User: The target is a bacterial mobilization protein: MLGMVSQDDGIGLMSVTETLDSKIKAQEEKLKQLKAQRQAALARERAKEKEQARKDDTRRKILIGSCMLKITEEDEQARAKLIAQMDKYLTDERDRKLFNL
The starting design is a 72-residue minibinder: SSSAREFRRFRRALRRLSARALEEDADYDELIAETRQLIRDVAASGISDLDKRFLQGAARLIIRSLEELKRS

This is the structural model for those sequences.
Amino acid sequence: MLGMVSQDDGIGLMSVTETLDSKIKAQEEKLKQLKAQRQAALARERAKEKEQARKDDTRRKILIGSCMLKITEEDEQARAKLIAQMDKYLTDERDRKLFNL
Amino acid sequence: SSSAREFRRFRRALRRLSARALEEDADYDELIAETRQLIRDVAASGISDLDKRFLQGAARLIIRSLEELKRS
């Protein structure tokens, strides 16, 4: 038969509530850590993709330059026209210095 | 025709450097040093000033590209 004789209703209830609040805070901290880990992983993925895109662009520039060297190899007039176009269109001093313009 | 042969020699050397730069195991520091030497050889050559400008410009672009590839 039930024999609940004494009551600390306010204290007992607050103890259960404090335990649940502590557990909720712990889970919130774990979630915060997981979100930070996710953001770091996403940033690493984006950085990797950006780096690969930069390398691909540089490789395309090398291939285009090699193609132009082959196409113009027997045509002095074509080489002269290309340099004249570069002289006309290049405005950045660093770029112009590459061709002694 | 001596100038034409010299120009083609430099052009082939520069195209070989370009092909090596695209290899997966390329040594960028070595390629930069070789391409700088090519620029000096072109400057010392008897080819026309136009062709020197053309080859040295292409070579300097290769060096810029190698430096970009070397970066991480």
Where do they meet?

Advisor: The binder's first and third helices lie against a mostly helical site toward the target's C-terminal end. There the target offers hydrophobic I62, L69, I83, L98 and F99, bordered by charged residues such as R54, E73, R79 and D95. All the structures and effects on binding are computed, not measured.

User: What does the binder mutation D51S do?

Advisor: Predicted binding is reduced. Binder D51 forms a salt bridge with target R79, though it also sits near the like-charged target E76. Serine gives up that charge, but the variant has no reliable pose to show why it suffers here. The start remains the working design.

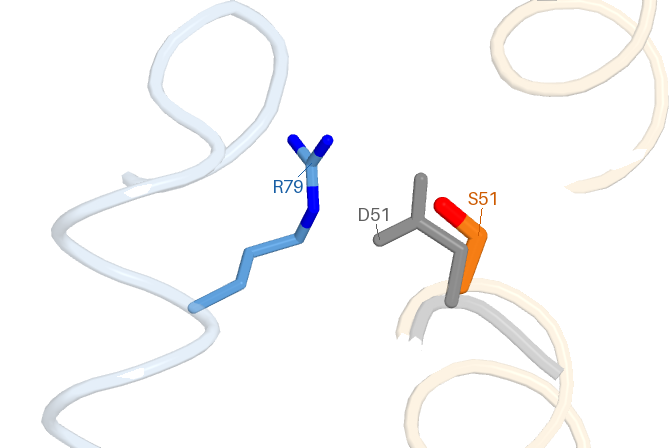
D51S beside target R79, with the old side chain gray, the new one orange and target residues blue. Dashes in these pictures mark polar contacts in a single prediction; the text counts only contacts that most of the models share.

User: What about F7W+R64I+L69V?

Advisor: This candidate is much less likely to bind, by the model. Originally, binder F7 rests against target R79, binder R64 pairs with target D95, and binder L69 touches target K55 and T58. Isoleucine cannot keep the salt bridge, but the pose is uncertain and blame cannot be divided.

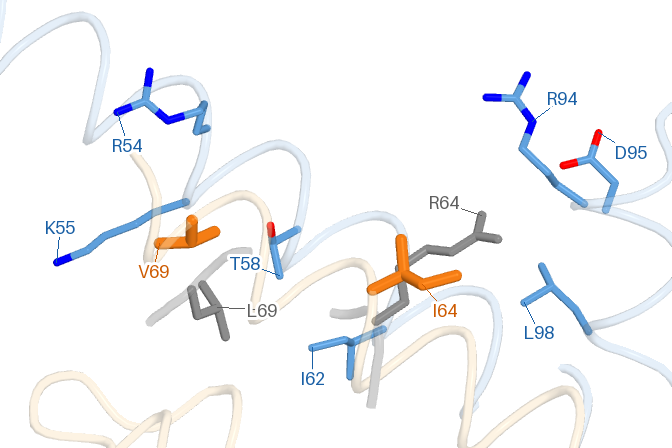
L69V and R64I with target K55, T58 and D95.

User: And R11M+L50E+I62Y?

Advisor: These are predicted to impair binding. Binder M11 still touches target L69 and E73 but loses arginine's salt bridge to the latter. Binder E50 abandons target A80 and I83, and binder Y62 loses hold of target I62. A carboxylate probably suits the nonpolar patch poorly, though it is not tested alone.

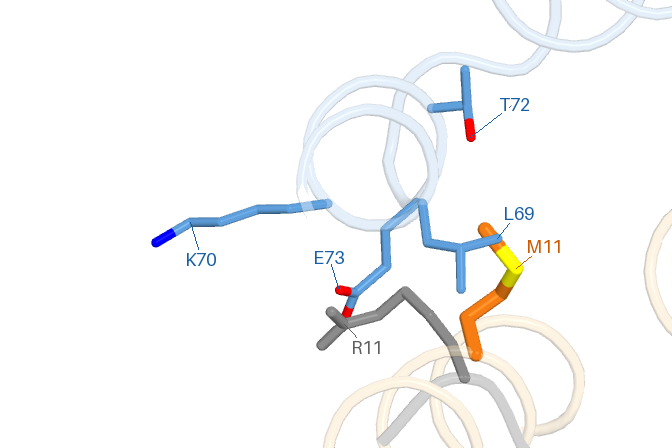
R11M with target L69 and E73.

User: How does L14I fare?

Advisor: It is expected to reduce affinity. Binder L14 leans on target L69. Isoleucine is just as large but branches nearer the backbone, so shape may matter, although no dependable pose confirms this.

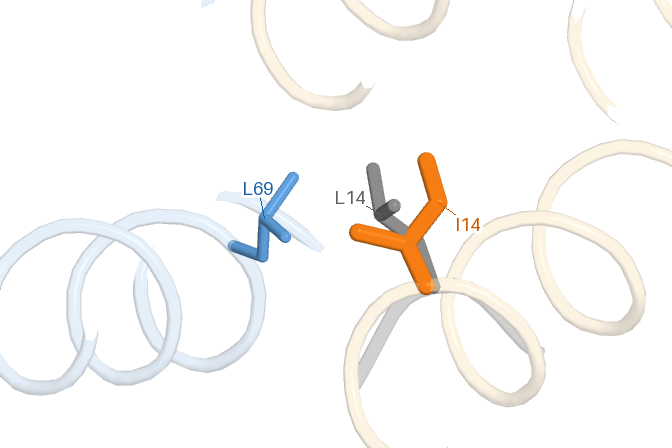
L14I beside target L69.

User: What happens with R8F+L50F+A58V?

Advisor: Predicted binding falls sharply. Binder R8 only grazes target E74, binder L50 fits against target A80 and I83, and binder A58 just reaches target L69 and F99. All three replacements are hydrophobic, but the model cannot place the variant with confidence, leaving the cause open.

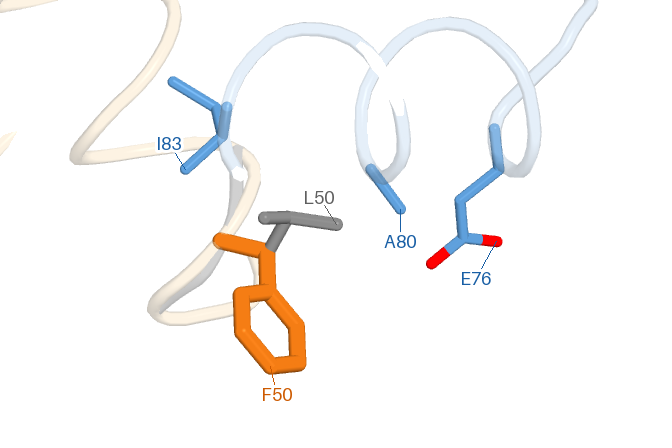
L50F, laid onto the earlier pose, with target E76, A80 and I83.

User: And F54Q+E68D+R71H?

Advisor: The model makes this far less likely to bind, and its pose is unsettled. Binder F54 spans target L69, R79 and I83, a largely greasy surface that glutamine may cover poorly. Aspartate shortens binder E68, which hydrogen-bonds to target T58. Replacing binder R71 should ease repulsion from target R54, but any benefit is hidden.

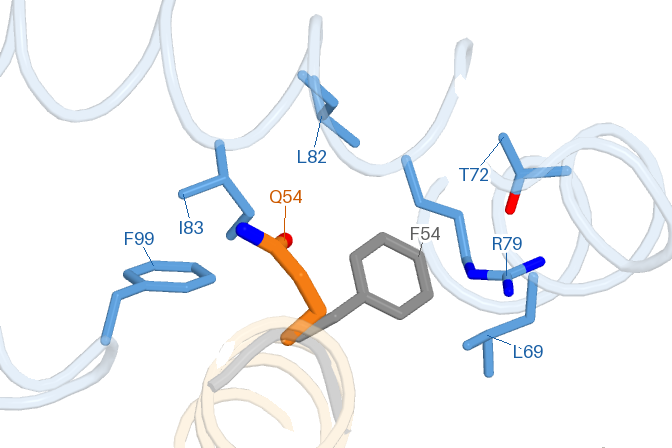
F54Q, laid onto the earlier pose, with target L69, R79 and I83.

User: What does R8M+R64K+S65V give?

Advisor: A large predicted loss of binding. The original binder residues brush target E74, pair with target D95 and touch target I62, respectively. Lysine keeps the positive charge at binder 64 with a different reach, but without a trustworthy pose no single mutation explains the loss.

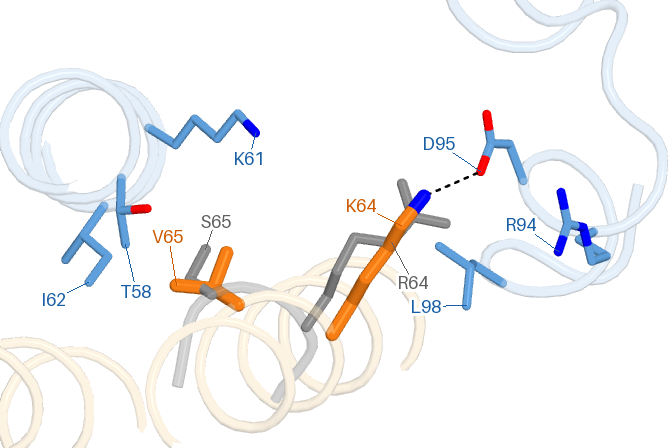
S65V and R64K with target I62 and D95.

User: How about R15M+S18G+R64H?

Advisor: Affinity is expected to drop steeply, and no clear pose emerges. Methionine cannot make binder R15's hydrogen bonds to target S66, and histidine is a weak substitute in the salt bridge to target D95. Glycine may loosen the helix where binder S18 skims target I62 and S66. Their separate effects are unknown.

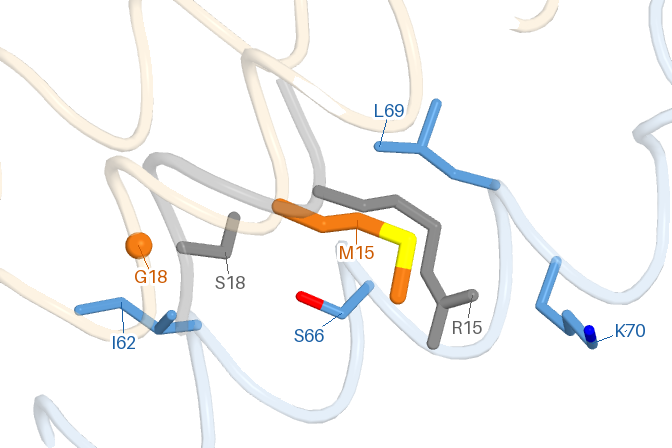
R15M and S18G with target I62, S66, L69 and K70.

User: What about F7Y+R53Q+S65N?

Advisor: Predicted binding is greatly improved, and this becomes the working design. Binder Y7 stays against target R79. Binder Q53 keeps arginine's contact with target I83 and its hydrogen bond to the target's F99 backbone, while releasing target N100. Binder N65 touches target T58 as well as I62. Nearby, binder E68 trades a hydrogen bond to target T58 for a salt bridge with target R54. The gain belongs to the three mutations together.

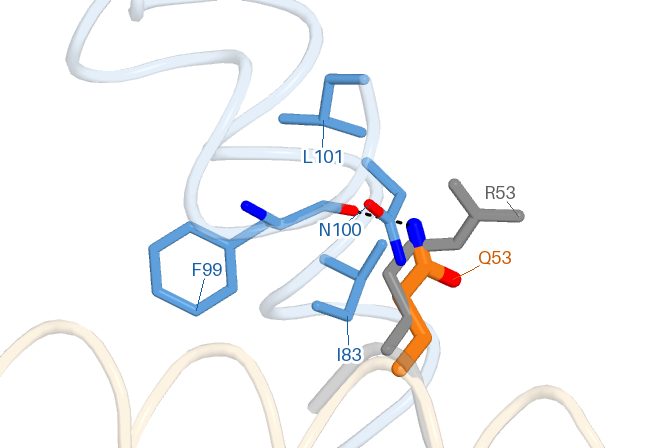
R53Q with target I83, F99 and N100.

User: What does A58K do on that background?

Advisor: It is predicted to impair binding severely. Binder A58 is just within reach of target L69 and F99. Lysine instead meets target G65, and binder R15 loses its hydrogen bonds to target S66. The likely problem is a charge pushed into a hydrophobic part of the interface.

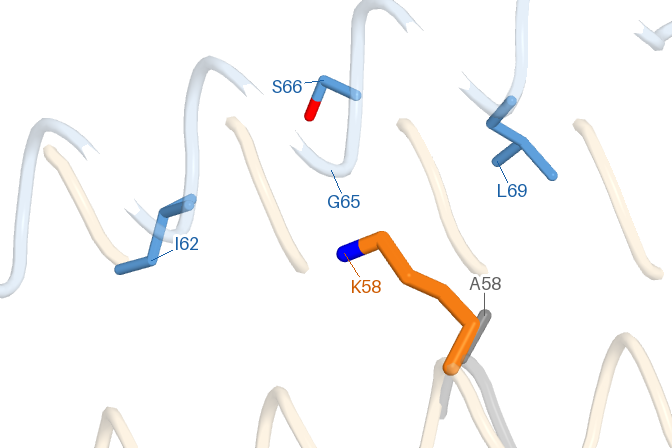
A58K with target I62, G65, S66 and L69.

User: And F54M?

Advisor: The candidate is less likely to bind, by the model. In the working design, binder F54 covers target L69, R79, L82 and I83, whereas methionine reaches only the last two. A broad ring seems to fill this space better than a flexible chain.

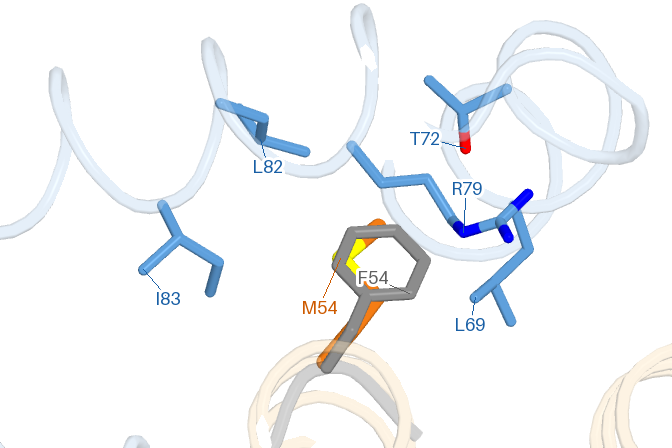
F54M with target L69, R79, L82 and I83.

User: How does R15A+N65I+L69R turn out?

Advisor: Predicted binding is much reduced. Binder A15 loses arginine's contacts with target S66, L69 and K70, while binder I65 retains target T58 and I62. Binder R69 exchanges leucine's contact with target T58 for a glancing position near target R54, K55 and R59. Lost packing and crowded positive charge may both contribute.

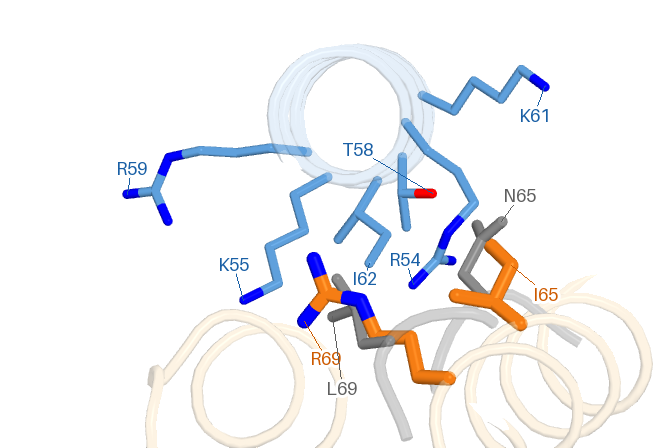
L69R and N65I with target R54, K55, T58, R59 and I62.

User: What about S18V+Q53N+Q56R?

Advisor: These are expected to reduce affinity substantially. Asparagine may be too short to copy binder Q53's hydrogen bond to the target's F99 backbone. Binder S18 lies lightly against target I62 and S66, as binder Q56 does against target L98 and N100. The new pose is too uncertain to separate the effects.

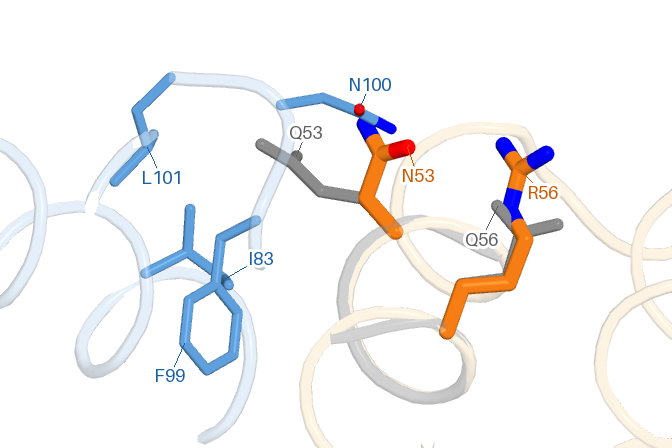
Q53N and Q56R, laid onto the earlier pose, with target I83, F99 and N100.

User: And R15K+Y28W+D51Q?

Advisor: By the model, binding becomes far less likely, and the binder sits differently. Binder K15 leaves target S66, L69 and K70 for the like-charged target K23. Binder 28, previously without a steady contact, puts tryptophan against target R38, and binder Q51 loses the link to target R79. These new contacts reflect the relocation and say little about the original site.

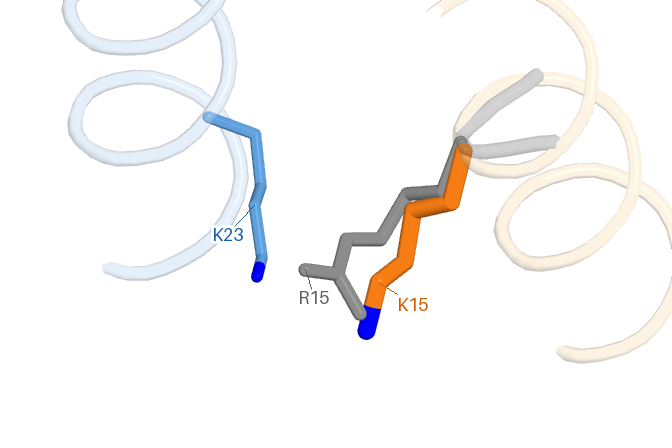
R15K near target K23, with the old binder laid onto the new pose.

User: What does Y7T+R8H+Q53R do?

Advisor: Predicted binding suffers heavily, with no convincing pose. Threonine removes the binder ring lying against target R79, and histidine probably forfeits the salt bridge binder R8 makes with target E74 in the working design. Binder 53 reverts to arginine, but that reversal is not isolated.

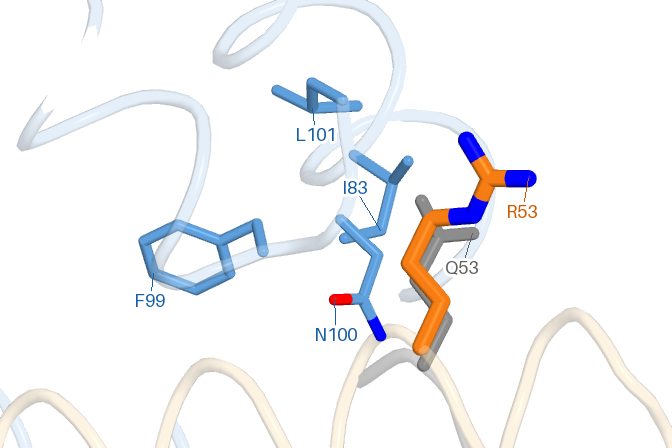
Q53R with target I83, F99 and N100.

User: How does A58M fare?

Advisor: It is expected to enhance affinity and joins the working design. Where alanine hardly reaches, binder M58 nestles against target G65, L69 and F99, and binder I62 regains contact with target I62. Lysine is similarly long, so the benefit probably comes from filling this hollow with an uncharged, hydrophobic chain.

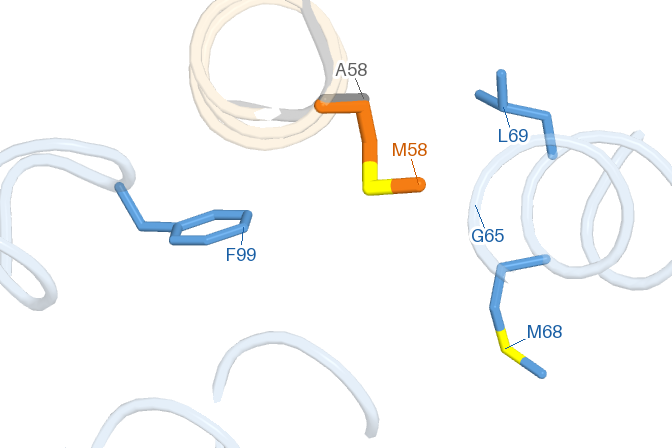
A58M with target G65, M68, L69 and F99.

User: What about S18W+L22V+F54T?

Advisor: Predicted binding is reduced. Binder W18 turns serine's faint contact into packing against target I62, G65, S66 and L69. However, binder V22 loses side-chain packing with target R59, and binder T54 keeps only target R79, leaving target L69, L82 and I83. The loss at binder 54 echoes F54M, but tryptophan's own effect is unresolved.

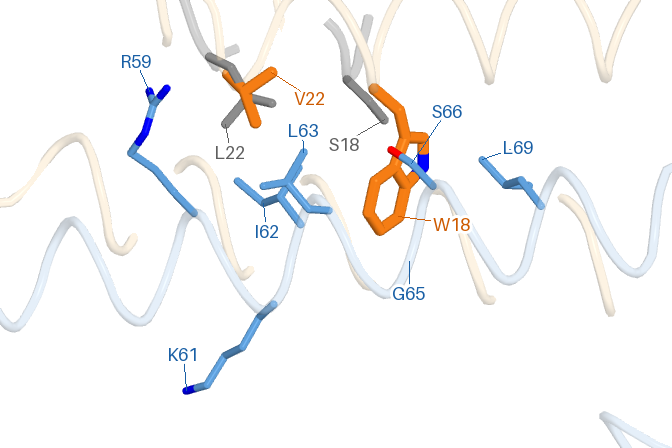
L22V and S18W with target R59, I62, L63, G65, S66 and L69.

User: And Q53W?

Advisor: This candidate is much less likely to bind, by the model. Binder W53 keeps glutamine's contact with target I83 and its hydrogen bond to the target's F99 backbone, and adds packing against target F99, N100 and L101. The contacts do not explain the drop: touching more of the target need not mean fitting better.

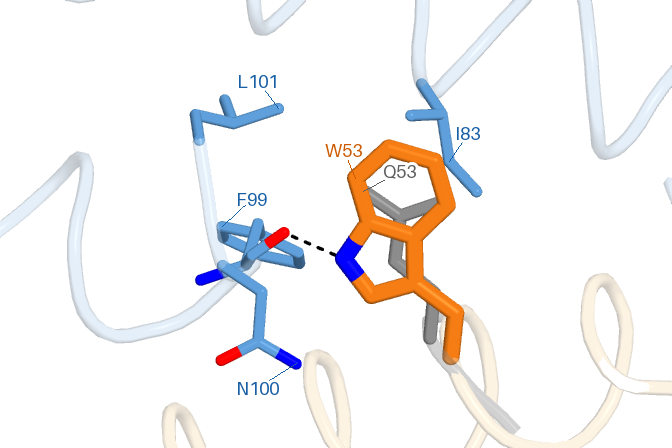
Q53W with target I83, F99, N100 and L101.

User: What happens with R11S+R15M+D51S?

Advisor: Predicted binding is improved, and all three are carried forward. Binder S11 leaves target L69 and replaces a salt bridge to target E73 with a hydrogen bond. Binder M15 gives up target S66 but stays against target L69 and K70. Binder S51 hydrogen-bonds to target R79, as binder Y7 now does, without bringing negative charge near target E76. Relief of like-charge repulsion may help. D51S alone and R15M in another combination impair predicted binding on the starting design, so their value apparently depends on context.

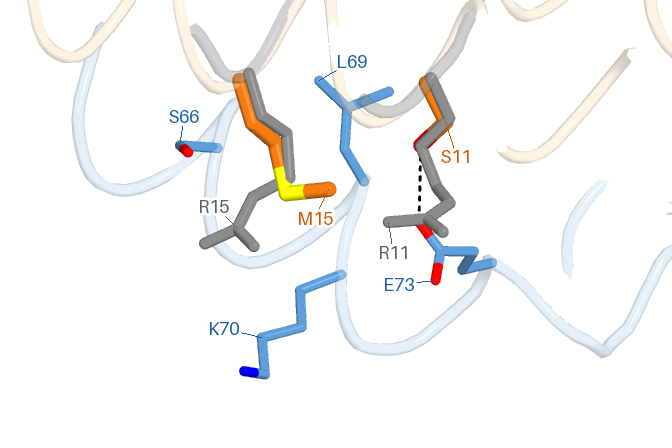
R15M and R11S with target S66, L69, K70 and E73.

User: Which design is best overall?

Advisor: The current working design, F7Y+R11S+R15M+D51S+R53Q+A58M+S65N, has a confidently modelled interface and is far more likely to bind than the start, by the model.

Its sequence is: SSSAREYRRFSRALMRLSARALEEDADYDELIAETRQLIRDVAASGISDLSKQFLQGMARLIIRNLEELKRS

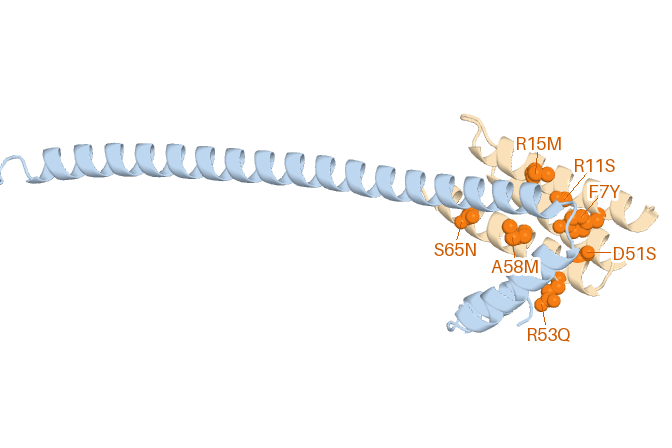
The final complex, with the target pale blue, the binder pale orange and side chains that differ from the start as orange spheres.

User: What does this target want from a binder?

Advisor: The predictions favor a fitted hydrophobic center. Single mutations support binder L14 against target L69, binder F54 against target R79, L82 and I83, and binder M58 between target G65, L69 and F99. Binder L22, L50 and L61 extend this surface toward target I62, A80 and L98, though their individual importance is less certain.

Around the center, the favored design uses neutral hydrogen-bonding groups: binder Y7 and S51 for target R79, binder S11 for target E73, and binder Q53 for the target's F99 backbone. Salt bridges join binder R8, R12, R64 and E68 to target E74, E73, D95 and R54, respectively. Support for these comes from combined mutations or from the modelled pose alone.

The predictions argue against lysine at binder 58, tryptophan at 53, isoleucine at 14 and giving up the ring at 54. They also suggest caution at binder 64, since every candidate that replaces this arginine fares much worse, although always alongside other mutations.